# Antibody designs against a DUF2325 domain-containing protein from Flavobacteriales

The most distinctive residue of this site is a tryptophan, a broad aromatic surface on a helix of a DUF2325 domain-containing protein from Flavobacteriales. Acidic residues flank it, with an arginine in a nearby loop and a phenylalanine on a neighboring strand. Structures and rankings alike come from computation; nobody has measured binding for any design here.

Target: MQVQLAVFGKNKEIVETLERVINKNEKWKAFCTCRQEELKWYMSTNKVDIVLYSSGIGASELEKVEEWISTNFPSVHQIHHYGGGSGLLQCEINSALAGIKPICKPERNLIR

The starting binder is an antibody Fv, numbered sequentially along each chain.

Starting design: VH: QVQLQQPGAELVKPGASVRLSCKASGYTLNDYLVYWVRQRPGQGLQSIGGILFKYEAPNFNERFKTKATLTVDKSSSIAYLQLNSLTSEDSAVYYCTRDNPEFDPFILKYWGQGTLVTVSA VL: DIQMTQTTSSLSASLGDRVTISCRASQDISNKLNWYQQKPDGTVKLLIYYASELQSGVSSRFSGSGSGTDYSLTIKNLEQEDIATYFCQQIYSLSLTFGGGTKLEIK

Structure prediction before any mutation:
């Protein structure tokens, strides 16, 4: 039962790092993009359990994407990841799947 | 410098299937959209659908969901459009095109010369 | 699907003329509209993206305008090489729908 993630953010290096980190966990699979049109394309033909927002998205664009997903895919969890290490990421993902709001803290020796 | 190479023509019988190829050459990354468009004789351009090359994620216009299958061969940089249960209504020129991931998506900059598919008994 | 309408299917003009080709969308597409040229031999070339942005390497004789549902392609100082069919395409939705095309001939 592999968890399907879609990562969306505007910083290409961060998005690519998240892809690599997520895909190292055999229980997770990430699609990653900096372009909301590709996100919508992928979600229209592939199952996604979690949309994970990374840095660099303007507030107006983020609000519109969040609304579009809530309208078209109401069962998809939407989480925000604005830094921190793989432990924070794991906490955020596990909390979303459990249907609880995370109380997660960044690890000190985080993102490499 | 990106070039999309398509075979010039395919002759097929009604009821058969055909697989059309689109080979990218020149500078290419694997995170682009390959899109397919057909043009029947004397008609305009008709969108079939496309595939995100890196993720092998296809999307089809409704009319083509059962007619077409989209696949890729990442090692050879080839995208394929397979057309099933061909009829004379499928006789057309089939273009492949792609965006440039360094620009905004869905801006179809690169076009192949098209493959003429002729369906006749 | 978003319908794209080019009501003029064919037009004739003289060398040196200015022509305008219209395209209407069935809904607001927020300037997510491209223009393409298809030469008589079938080759297709992107001219304009996002309604008004000139593609690199395309003559400045071409320009695009419009907003909402109504868009136009303008060609000034017509040349023989402009004999082609011109298509609009919306990229607002995933259907990427084309207009029916406008065939330009030089009289």
């Amino acid at each position: 039962m592999q968890v399907q993630l879609a990562v969306f953010g505007k910083n290409k290096e961060i998005v690519e790092t998240l892809e690599r980190v997520i895909n190292k966990n055999e229980k997770w699979k990430a699609f990653c993009t900096c372009r909301q049109e590709e996100l919508k394309w992928y979600m229209s033909t592939n199952k996604v359990d979690i949309v994970l927002y990374s840095s660099g998205i303007g507030a107006s664009e983020l609000e519109k994407v969040e609304e579009w997903i809530s309208t078209n895919f109401p069962s998809v969890h939407q989480i925000h990841h604005y830094g921190g290490g793989s432990g924070l990421l794991q906490c955020e993902i596990n909390s979303a799947l459990a249907g609880i709001k995370p109380i997660c803290k960044p690890e000190r020796n985080l993102i490499r | 410098q990106v070039q999309l190479q398509q075979p010039g023509a395919e002759l097929v019988k009604p009821g058969a299937s055909v697989r059309l190829s689109c080979k990218a050459s020149g500078y290419t990354l694997n995170d682009y959209l390959v899109y397919w468009v057909r043009q029947r004789p004397g008609q305009g351009l008709q969108s079939i659908g496309g595939i995100l090359f890196k993720y092998e994620a296809p999307n089809f216009n409704e009319r083509f969901k059962t007619k077409a299958t989209l696949t890729v061969d990442k090692s050879s940089s080839i995208a394929y459009l397979q057309l099933n249960s061909l009829t004379s209504e499928d006789s057309a020129v089939y273009y492949c095109t792609r965006d440039n991931p360094e620009f905004d998506p869905f801006i179809l900059k690169y076009w192949g010369q098209g493959t003429l598919v002729t369906v006749s008994a | 699907d978003i319908q794209m309408t080019q009501t003029t299917s064919s037009l004739s003009a003289s060398l040196g003329d200015r022509v305008t080709i219209s395209c209407r969308a069935s809904q607001d597409i927020s300037n997510k509209l491209n223009w393409y040229q298809q030469k008589p031999d079938g080759t297709v070339k992107l001219l304009i993206y996002y309604a008004s942005e000139l593609q690199s390497g395309v003559s400045s004789r071409f320009s695009g305008s419009g907003s909402g549902t109504d868009y136009s392609l303008t060609i000034k100082n017509l040349e023989q090489e402009d004999i082609a069919t011109y298509f609009c395409q919306q990229i607002y939705s995933l259907s990427l729908t084309f207009g029916g095309g406008t065939k330009l001939e030089i009289k």

The tryptophan is target Trp41. In the starting model, heavy-chain Leu33, Tyr35, Leu52, Asn59 and Phe106 pack against it, as does light-chain Leu94. Around this patch, heavy-chain Lys54 pairs with target Glu19, heavy-chain Asp99 with target Arg35, and light-chain Lys32 with target Glu37. Heavy-chain Tyr55 packs on target Phe31 and hydrogen-bonds to Glu19 and the backbone of Cys32. Each mutant below is compared with the incumbent, the best design so far.

## Heavy-chain Phe103Met and Asp104Glu

This mutant ranks better than the starting design and becomes the incumbent. Both edits sit in CDR-H3, near target Arg35. Phe103 makes a hydrogen bond to Arg35 through its backbone; Met103 loses it and stays only at the edge of contact. Glu104 keeps the negative charge of Asp104 and its marginal position. These contacts do not explain the gain, and the two edits cannot be separated.

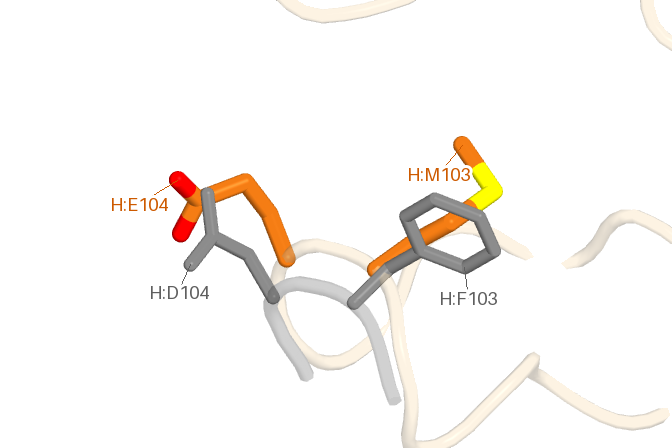
Heavy-chain Phe103Met and Asp104Glu, with the old side chains gray and the new ones orange; target residues would be blue, but none is close enough to be drawn. Here and below, any dashes link polar atoms that lie close in one sampled model; the text counts only contacts that most of the models share.

## Heavy-chain Pro58Phe and light-chain Leu94Asn

The predicted effect of this pair is negative, so the incumbent stays. In CDR-H2, Phe58 keeps the backbone hydrogen bond that Pro58 makes to target Thr45. In CDR-L3, Asn94 still packs on target Trp41, as Leu94 does, and adds a hydrogen bond to Ser44. On contacts alone the mutant looks no poorer, so the lower rank remains unexplained.

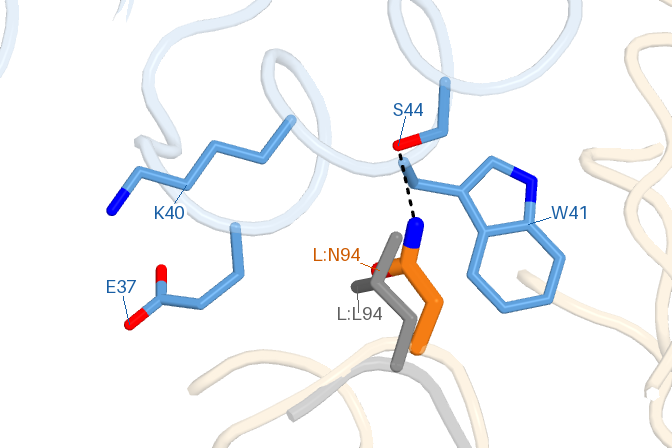
Light-chain Leu94Asn beside target Glu37, Lys40, Trp41 and Ser44.

## Heavy-chain Asn100Tyr and Phe106Tyr

Together these CDR-H3 edits are predicted to be deleterious, and the incumbent holds. Asn100 lies at the fringe of target Arg35, while Tyr100 finds no lasting contact. Phe106 packs on target Glu37 and Trp41; Tyr106 keeps only Glu37. Nearby, Asp99 loses its salt bridge with Arg35, Pro105 leaves Glu37, and heavy-chain Asp31 comes close to target Glu38, which has the same charge. The lost ion pair and Trp41 contact probably contribute, though neither edit can be blamed alone.

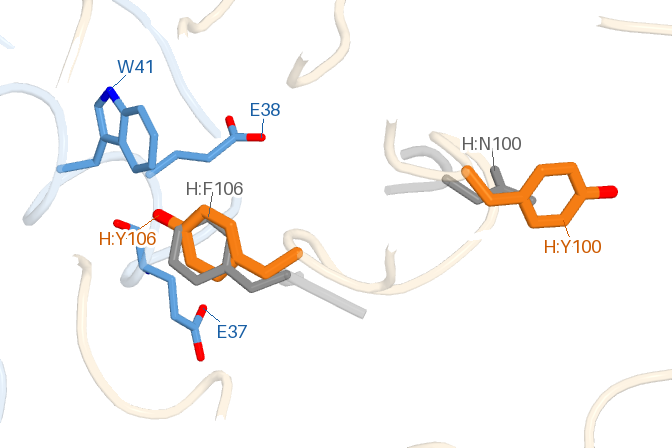
Heavy-chain Phe106Tyr and Asn100Tyr near target Glu37, Glu38 and Trp41.

## Heavy-chain Leu33Ile, Asp99Lys and Pro105Asp

This triple mutant is predicted to bind more weakly than the incumbent, which is kept. Ile33, in CDR-H1, still packs on target Trp41 as Leu33 does. The larger changes are in CDR-H3. Asp99 pairs with target Arg35, whereas Lys99 places a second positive charge near it and pairs with Glu37 instead. Asp105 loses the packing of Pro105 on Arg35 and Glu37, and light-chain Lys32 gives up its own salt bridge with Glu37. A plausible reason is that the new ion pair comes at the expense of two old ones.

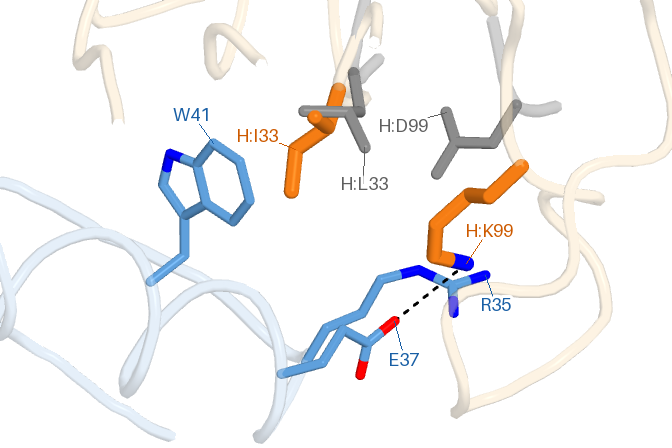
Heavy-chain Asp99Lys and Leu33Ile near target Arg35, Glu37 and Trp41.

## Heavy-chain Gly50Tyr, Met103Trp and Phe106Ser

Here the mutant ranks far worse, leaving the incumbent unchanged. In the incumbent, Gly50 of CDR-H2 lies at the margin of target Trp41, Met103 at the margin of Arg35, and Phe106 packs on Glu37 and Trp41. The model cannot place the mutant reliably, so its new contacts cannot be read. Two residues become much bulkier while Ser106 gives up an aromatic ring; either change could disturb the fit, and the test does not say which matters more.

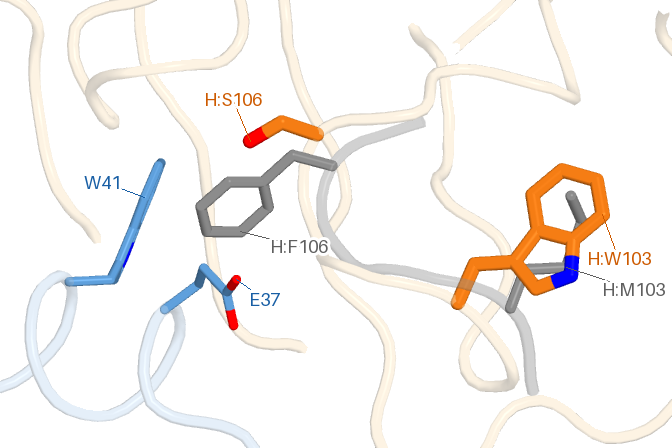
Heavy-chain Phe106Ser and Met103Trp laid onto the earlier design's pose, beside target Glu37 and Trp41.

## Heavy-chain Tyr55Ser and Phe106Leu

Predicted affinity is much lower for this pair, and the incumbent stands. Tyr55, in CDR-H2, packs on target Phe31 and hydrogen-bonds to Glu19 and to the backbone of Cys32. Phe106 packs on Glu37 and Trp41. Ser55 is much smaller and Leu106 is not aromatic, so the likely cost is lost surface at both places. No dependable binding arrangement emerges, however, and the separate contributions stay unknown.

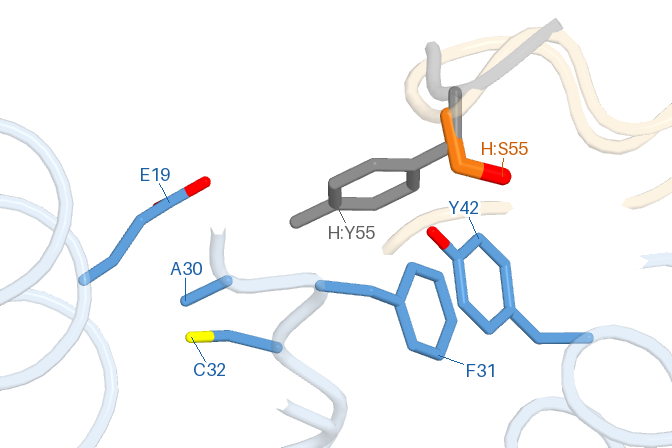
Heavy-chain Tyr55Ser near target Glu19, Ala30, Phe31, Cys32 and Tyr42.

## Heavy-chain Met103Leu and Phe106Ile

Once more the incumbent survives, since this mutant ranks worse. Leu103 stays at the edge of target Arg35, much like Met103. Ile106 keeps the Glu37 contact of Phe106 but loses Trp41. The model also shows gains: heavy-chain Leu52 and Tyr55 reach target Tyr42, and Glu104 forms a salt bridge with Lys10. Those additions do not rescue the rank, perhaps because Ile106 lacks the aromatic face that Phe106 offers Trp41.

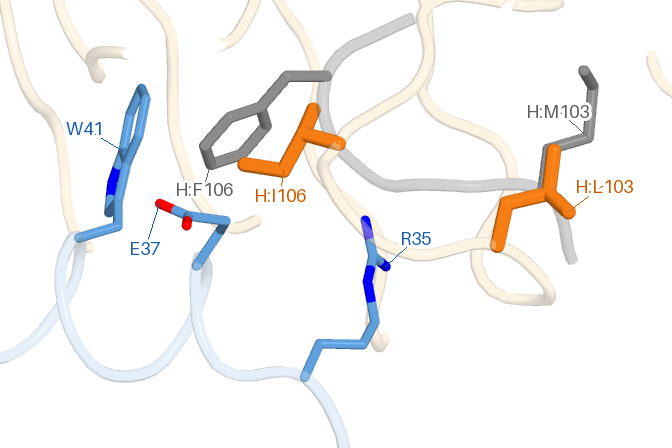
Heavy-chain Phe106Ile and Met103Leu near target Arg35, Glu37 and Trp41.

## Heavy-chain Leu52Ser and Ala57Gly

A strongly deleterious effect is predicted for these two CDR-H2 edits, so the incumbent is retained. Leu52 packs on target Phe31, Glu38 and Trp41. Ala57 packs on Tyr42 and makes a backbone hydrogen bond to Trp41. Ser52 is smaller and polar, and Gly57 has no side chain beyond hydrogen, so both edits probably remove useful nonpolar surface. With no trustworthy placement for the mutant, its actual contacts are unknown.

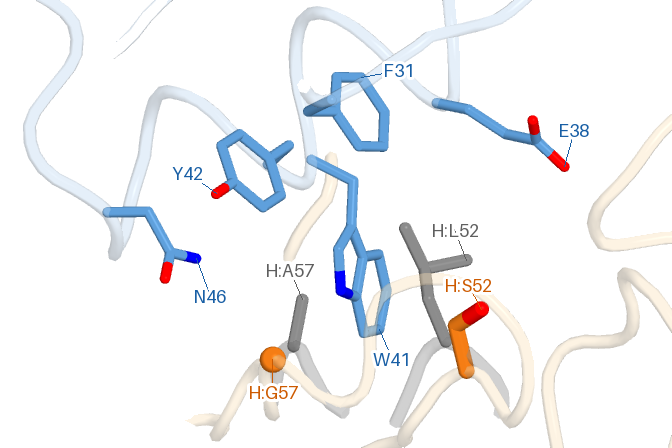
Heavy-chain Leu52Ser and Ala57Gly laid onto the earlier design's pose, near target Phe31, Glu38, Trp41, Tyr42 and Asn46.

## Heavy-chain Asn59Asp and Glu104Tyr

This mutant ranks far below the incumbent, which remains in place. The Asn59 side chain, in CDR-H2, hydrogen-bonds to the backbone of target Trp41 and packs on Trp41 and Thr45. Asp59 is similar in size but brings a negative charge to a site already rich in acids, a possible source of trouble. Glu104 has only a marginal contact with Arg35, and Tyr104 is much larger. The prediction gives no firm pose, so the blame cannot be divided.

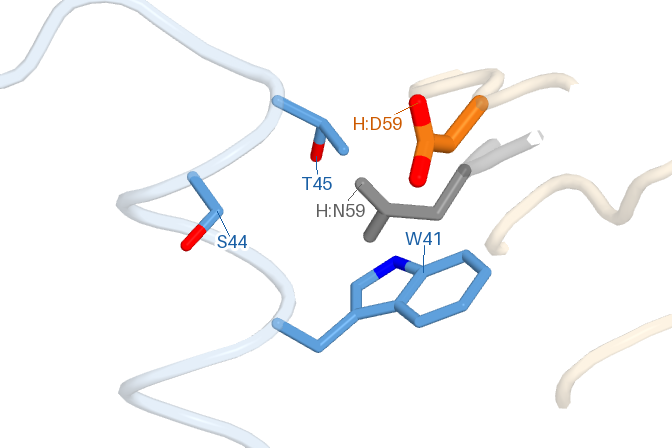
Heavy-chain Asn59Asp near target Trp41, Ser44 and Thr45.

## Heavy-chain Leu33Tyr and Leu52Ile

The pair is predicted to bind far more weakly, and the incumbent does not change. Leu33 packs on target Trp41, and Leu52 packs on Phe31, Glu38 and Trp41. Tyr33 is larger and more polar than the leucine it replaces; Ile52 is still nonpolar but differently shaped. A poorer fit around Trp41 is a reasonable guess, but the modelled complex is too uncertain to confirm it.

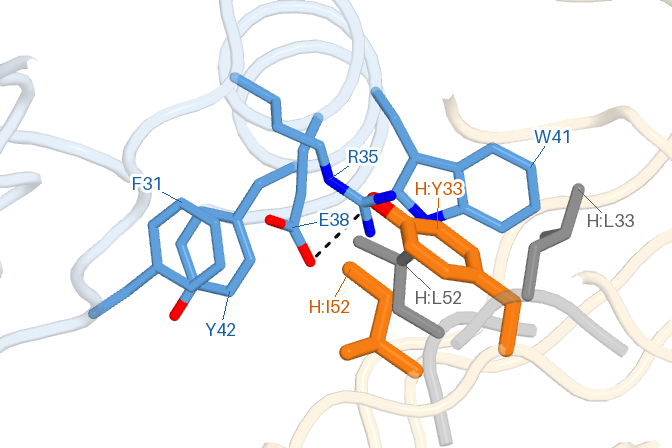
Heavy-chain Leu52Ile and Leu33Tyr near target Phe31, Arg35, Glu38, Trp41 and Tyr42.

## Heavy-chain Leu52Gly and Tyr55Leu

Again the predicted effect is strongly negative, and the incumbent carries on. Gly52 removes the side chain that packs on target Phe31, Glu38 and Trp41. Leu55 remains nonpolar but cannot make the side-chain hydrogen bonds of Tyr55 to Glu19 and the Cys32 backbone. Losing both kinds of contact likely hurts, although the binding arrangement is unresolved and the edits are not tested separately.

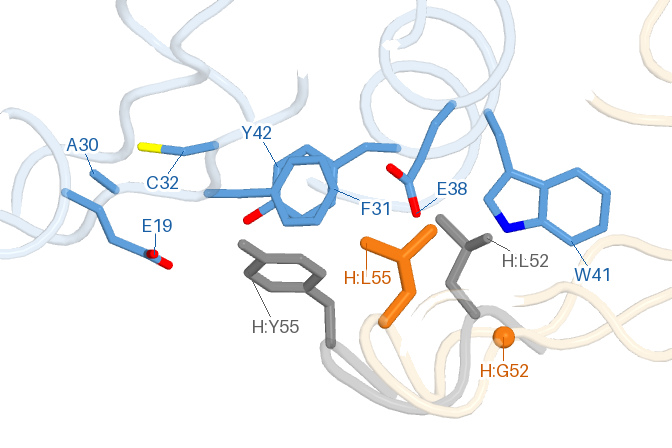
Heavy-chain Tyr55Leu and Leu52Gly near target Glu19, Ala30, Phe31, Cys32, Glu38, Trp41 and Tyr42.

## Heavy-chain Pro105Arg and Phe106Arg

With two arginines in CDR-H3, the mutant ranks far worse and is set aside. Arg105 leaves target Arg35 and Glu37 but gains packing and a salt bridge with Glu38. Arg106 loses the Glu37 and Trp41 contacts of Phe106 and lies near Arg35. Elsewhere, Leu52 leaves Glu38, and the salt bridges of heavy-chain Asp99 with Arg35 and light-chain Lys32 with Glu37 disappear. Like charge near Arg35 probably outweighs the one new ion pair.

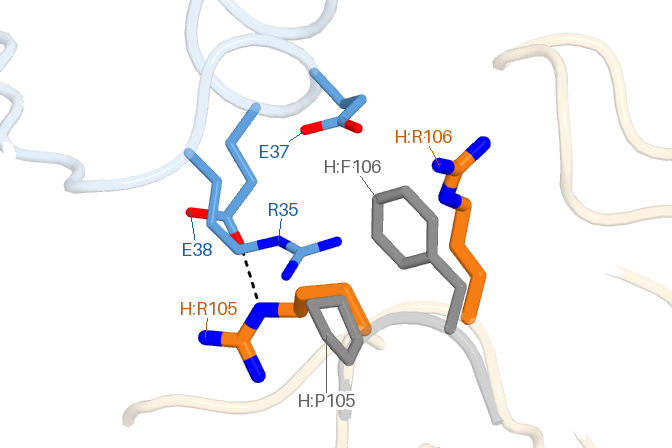
Heavy-chain Pro105Arg and Phe106Arg, with the old binder laid onto the new pose, near target Arg35, Glu37 and Glu38.

## Heavy-chain Pro58Phe and Pro105Phe with light-chain Leu94Asn

This mutant ranks better and becomes the incumbent. Phe58 keeps the backbone hydrogen bond to target Thr45, and Asn94 still packs on Trp41. Phe105 extends the reach of Pro105 from Arg35 and Glu37 to Glu38 and Trp41. Asn100 and Met103 gain backbone hydrogen bonds to Arg35, while Phe106 leaves Glu37 and Asp31 sits near like-charged Glu16. Because Pro58Phe and Leu94Asn without Pro105Phe rank worse against the same predecessor, Pro105Phe turns the result around in this setting, probably through its larger aromatic surface.

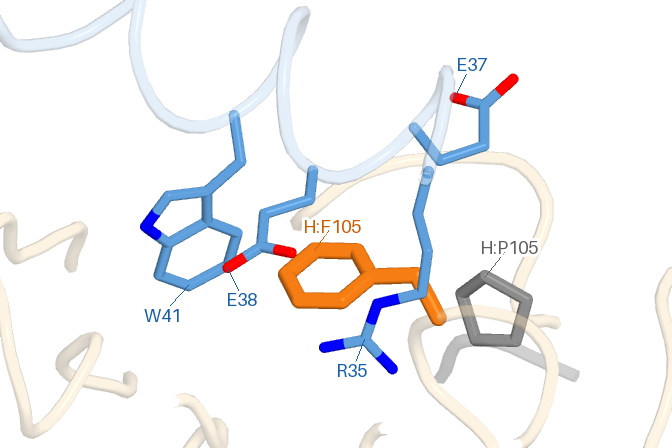
Heavy-chain Pro105Phe near target Arg35, Glu37, Glu38 and Trp41.

## Heavy-chain Leu29Ile and Glu56Gly

Predicted affinity falls sharply, so the incumbent is unchanged. Ile29, in CDR-H1, keeps the slight contact of Leu29 with target Lys12, and neither Glu56 nor Gly56 in CDR-H2 has a lasting one. Nearby, Asp31 loses its salt bridge with Lys12 and moves from Glu16 toward Glu38, while Tyr55 stops packing on Glu19. The lost ion pair may matter, but these shifts hardly account for so large a drop.

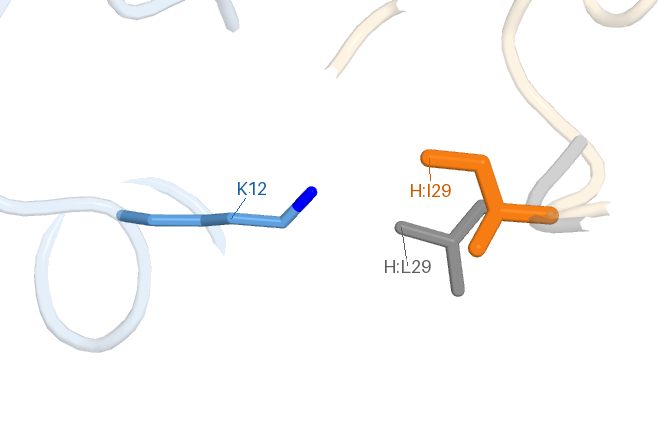
Heavy-chain Leu29Ile near target Lys12.

## Heavy-chain Lys109Glu and light-chain Ser30Asp

The combination is predicted to be beneficial and replaces the incumbent. Lys109 lies in CDR-H3 and Ser30 in CDR-L1; neither they nor Glu109 and Asp30 hold a steady contact with the target. Both edits make the binder more negative, but the contacts give no reason for the improvement, nor do they show which edit supplies it.

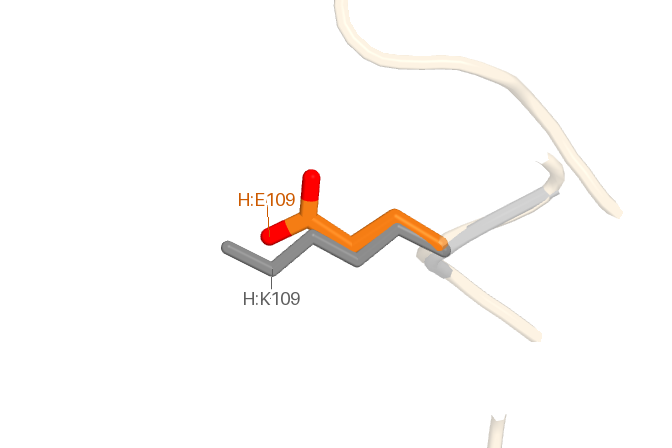
Heavy-chain Lys109Glu, with no target residue close enough to be drawn.

## Heavy-chain Gly50Ala and Tyr55His

This mutant ranks far worse, and the incumbent stays. Ala50 remains at the margin of target Trp41, like Gly50. His55 still packs on Phe31 and gains packing and a hydrogen bond with Tyr42, but loses Tyr55's contacts with Glu19 and the Cys32 backbone. Tyr35 also leaves Trp41, Leu52 trades Glu38 for Phe31, Asp31 moves away from Glu16, and Glu102 pairs with Lys12. The smaller His55 ring probably replaces Tyr55 poorly, though Gly50Ala may contribute.

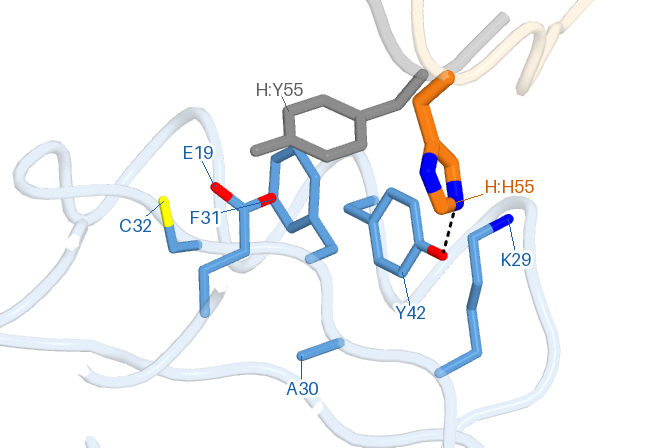
Heavy-chain Tyr55His near target Glu19, Lys29, Ala30, Phe31, Cys32 and Tyr42.

## The overall best design

The best design is the incumbent carrying heavy-chain Pro58Phe, Phe103Met, Asp104Glu, Pro105Phe and Lys109Glu, with light-chain Ser30Asp and Leu94Asn. It ranks far better than the starting design, and its predicted interface is confident.

Final design: VH: QVQLQQPGAELVKPGASVRLSCKASGYTLNDYLVYWVRQRPGQGLQSIGGILFKYEAFNFNERFKTKATLTVDKSSSIAYLQLNSLTSEDSAVYYCTRDNPEMEFFILEYWGQGTLVTVSA VL: DIQMTQTTSSLSASLGDRVTISCRASQDIDNKLNWYQQKPDGTVKLLIYYASELQSGVSSRFSGSGSGTDYSLTIKNLEQEDIATYFCQQIYSNSLTFGGGTKLEIK

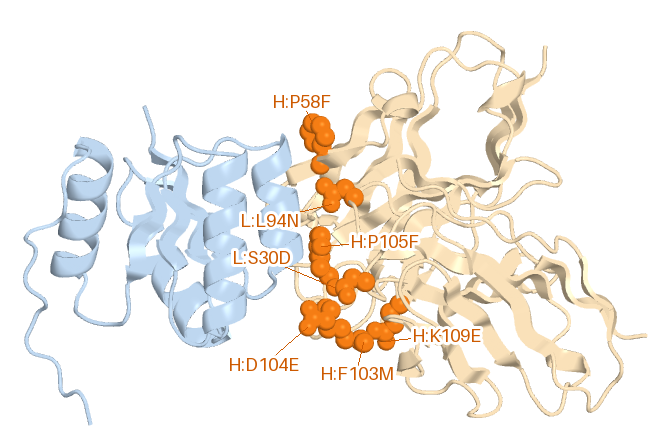
The whole final complex, with the target pale blue, the binder pale orange and the side chains that differ from the start shown as orange spheres.

## What this target wants from a binder

The predictions favor a nonpolar, partly aromatic surface around target Trp41. Heavy-chain Leu33, Tyr35, Leu52, Phe105 and Phe106 supply it. Keep Leu52: Ser, Gly and Ile all accompany large losses. Keep Phe106 too, since Tyr, Ser, Leu, Ile and Arg all appear in poorer mutants. Every one of those tests includes another edit, so the cost of each replacement is uncertain. At position 105, Phe has the clearest support, while Asp and Arg occur in losing combinations.

Beside this patch, heavy-chain Tyr55 combines an aromatic ring with hydrogen bonds to target Glu19 and the Cys32 backbone. Ser, Leu and His all coincide with large predicted losses, so a side chain that does only part of this work looks risky. Asn59 and Ala57 also merit caution, each having one poor paired result.

Charge should follow the target: acidic Asp99 toward Arg35, and basic Lys54 and light-chain Lys32 toward Glu19 and Glu37. Avoid placing positive charge against Arg35. At the edges, Met103 fares better than Leu or Trp in the combinations tried, and small Gly50 is best left alone. The gains that include Asp104Glu, Lys109Glu and light-chain Ser30Asp are worth keeping, but their cause is unknown.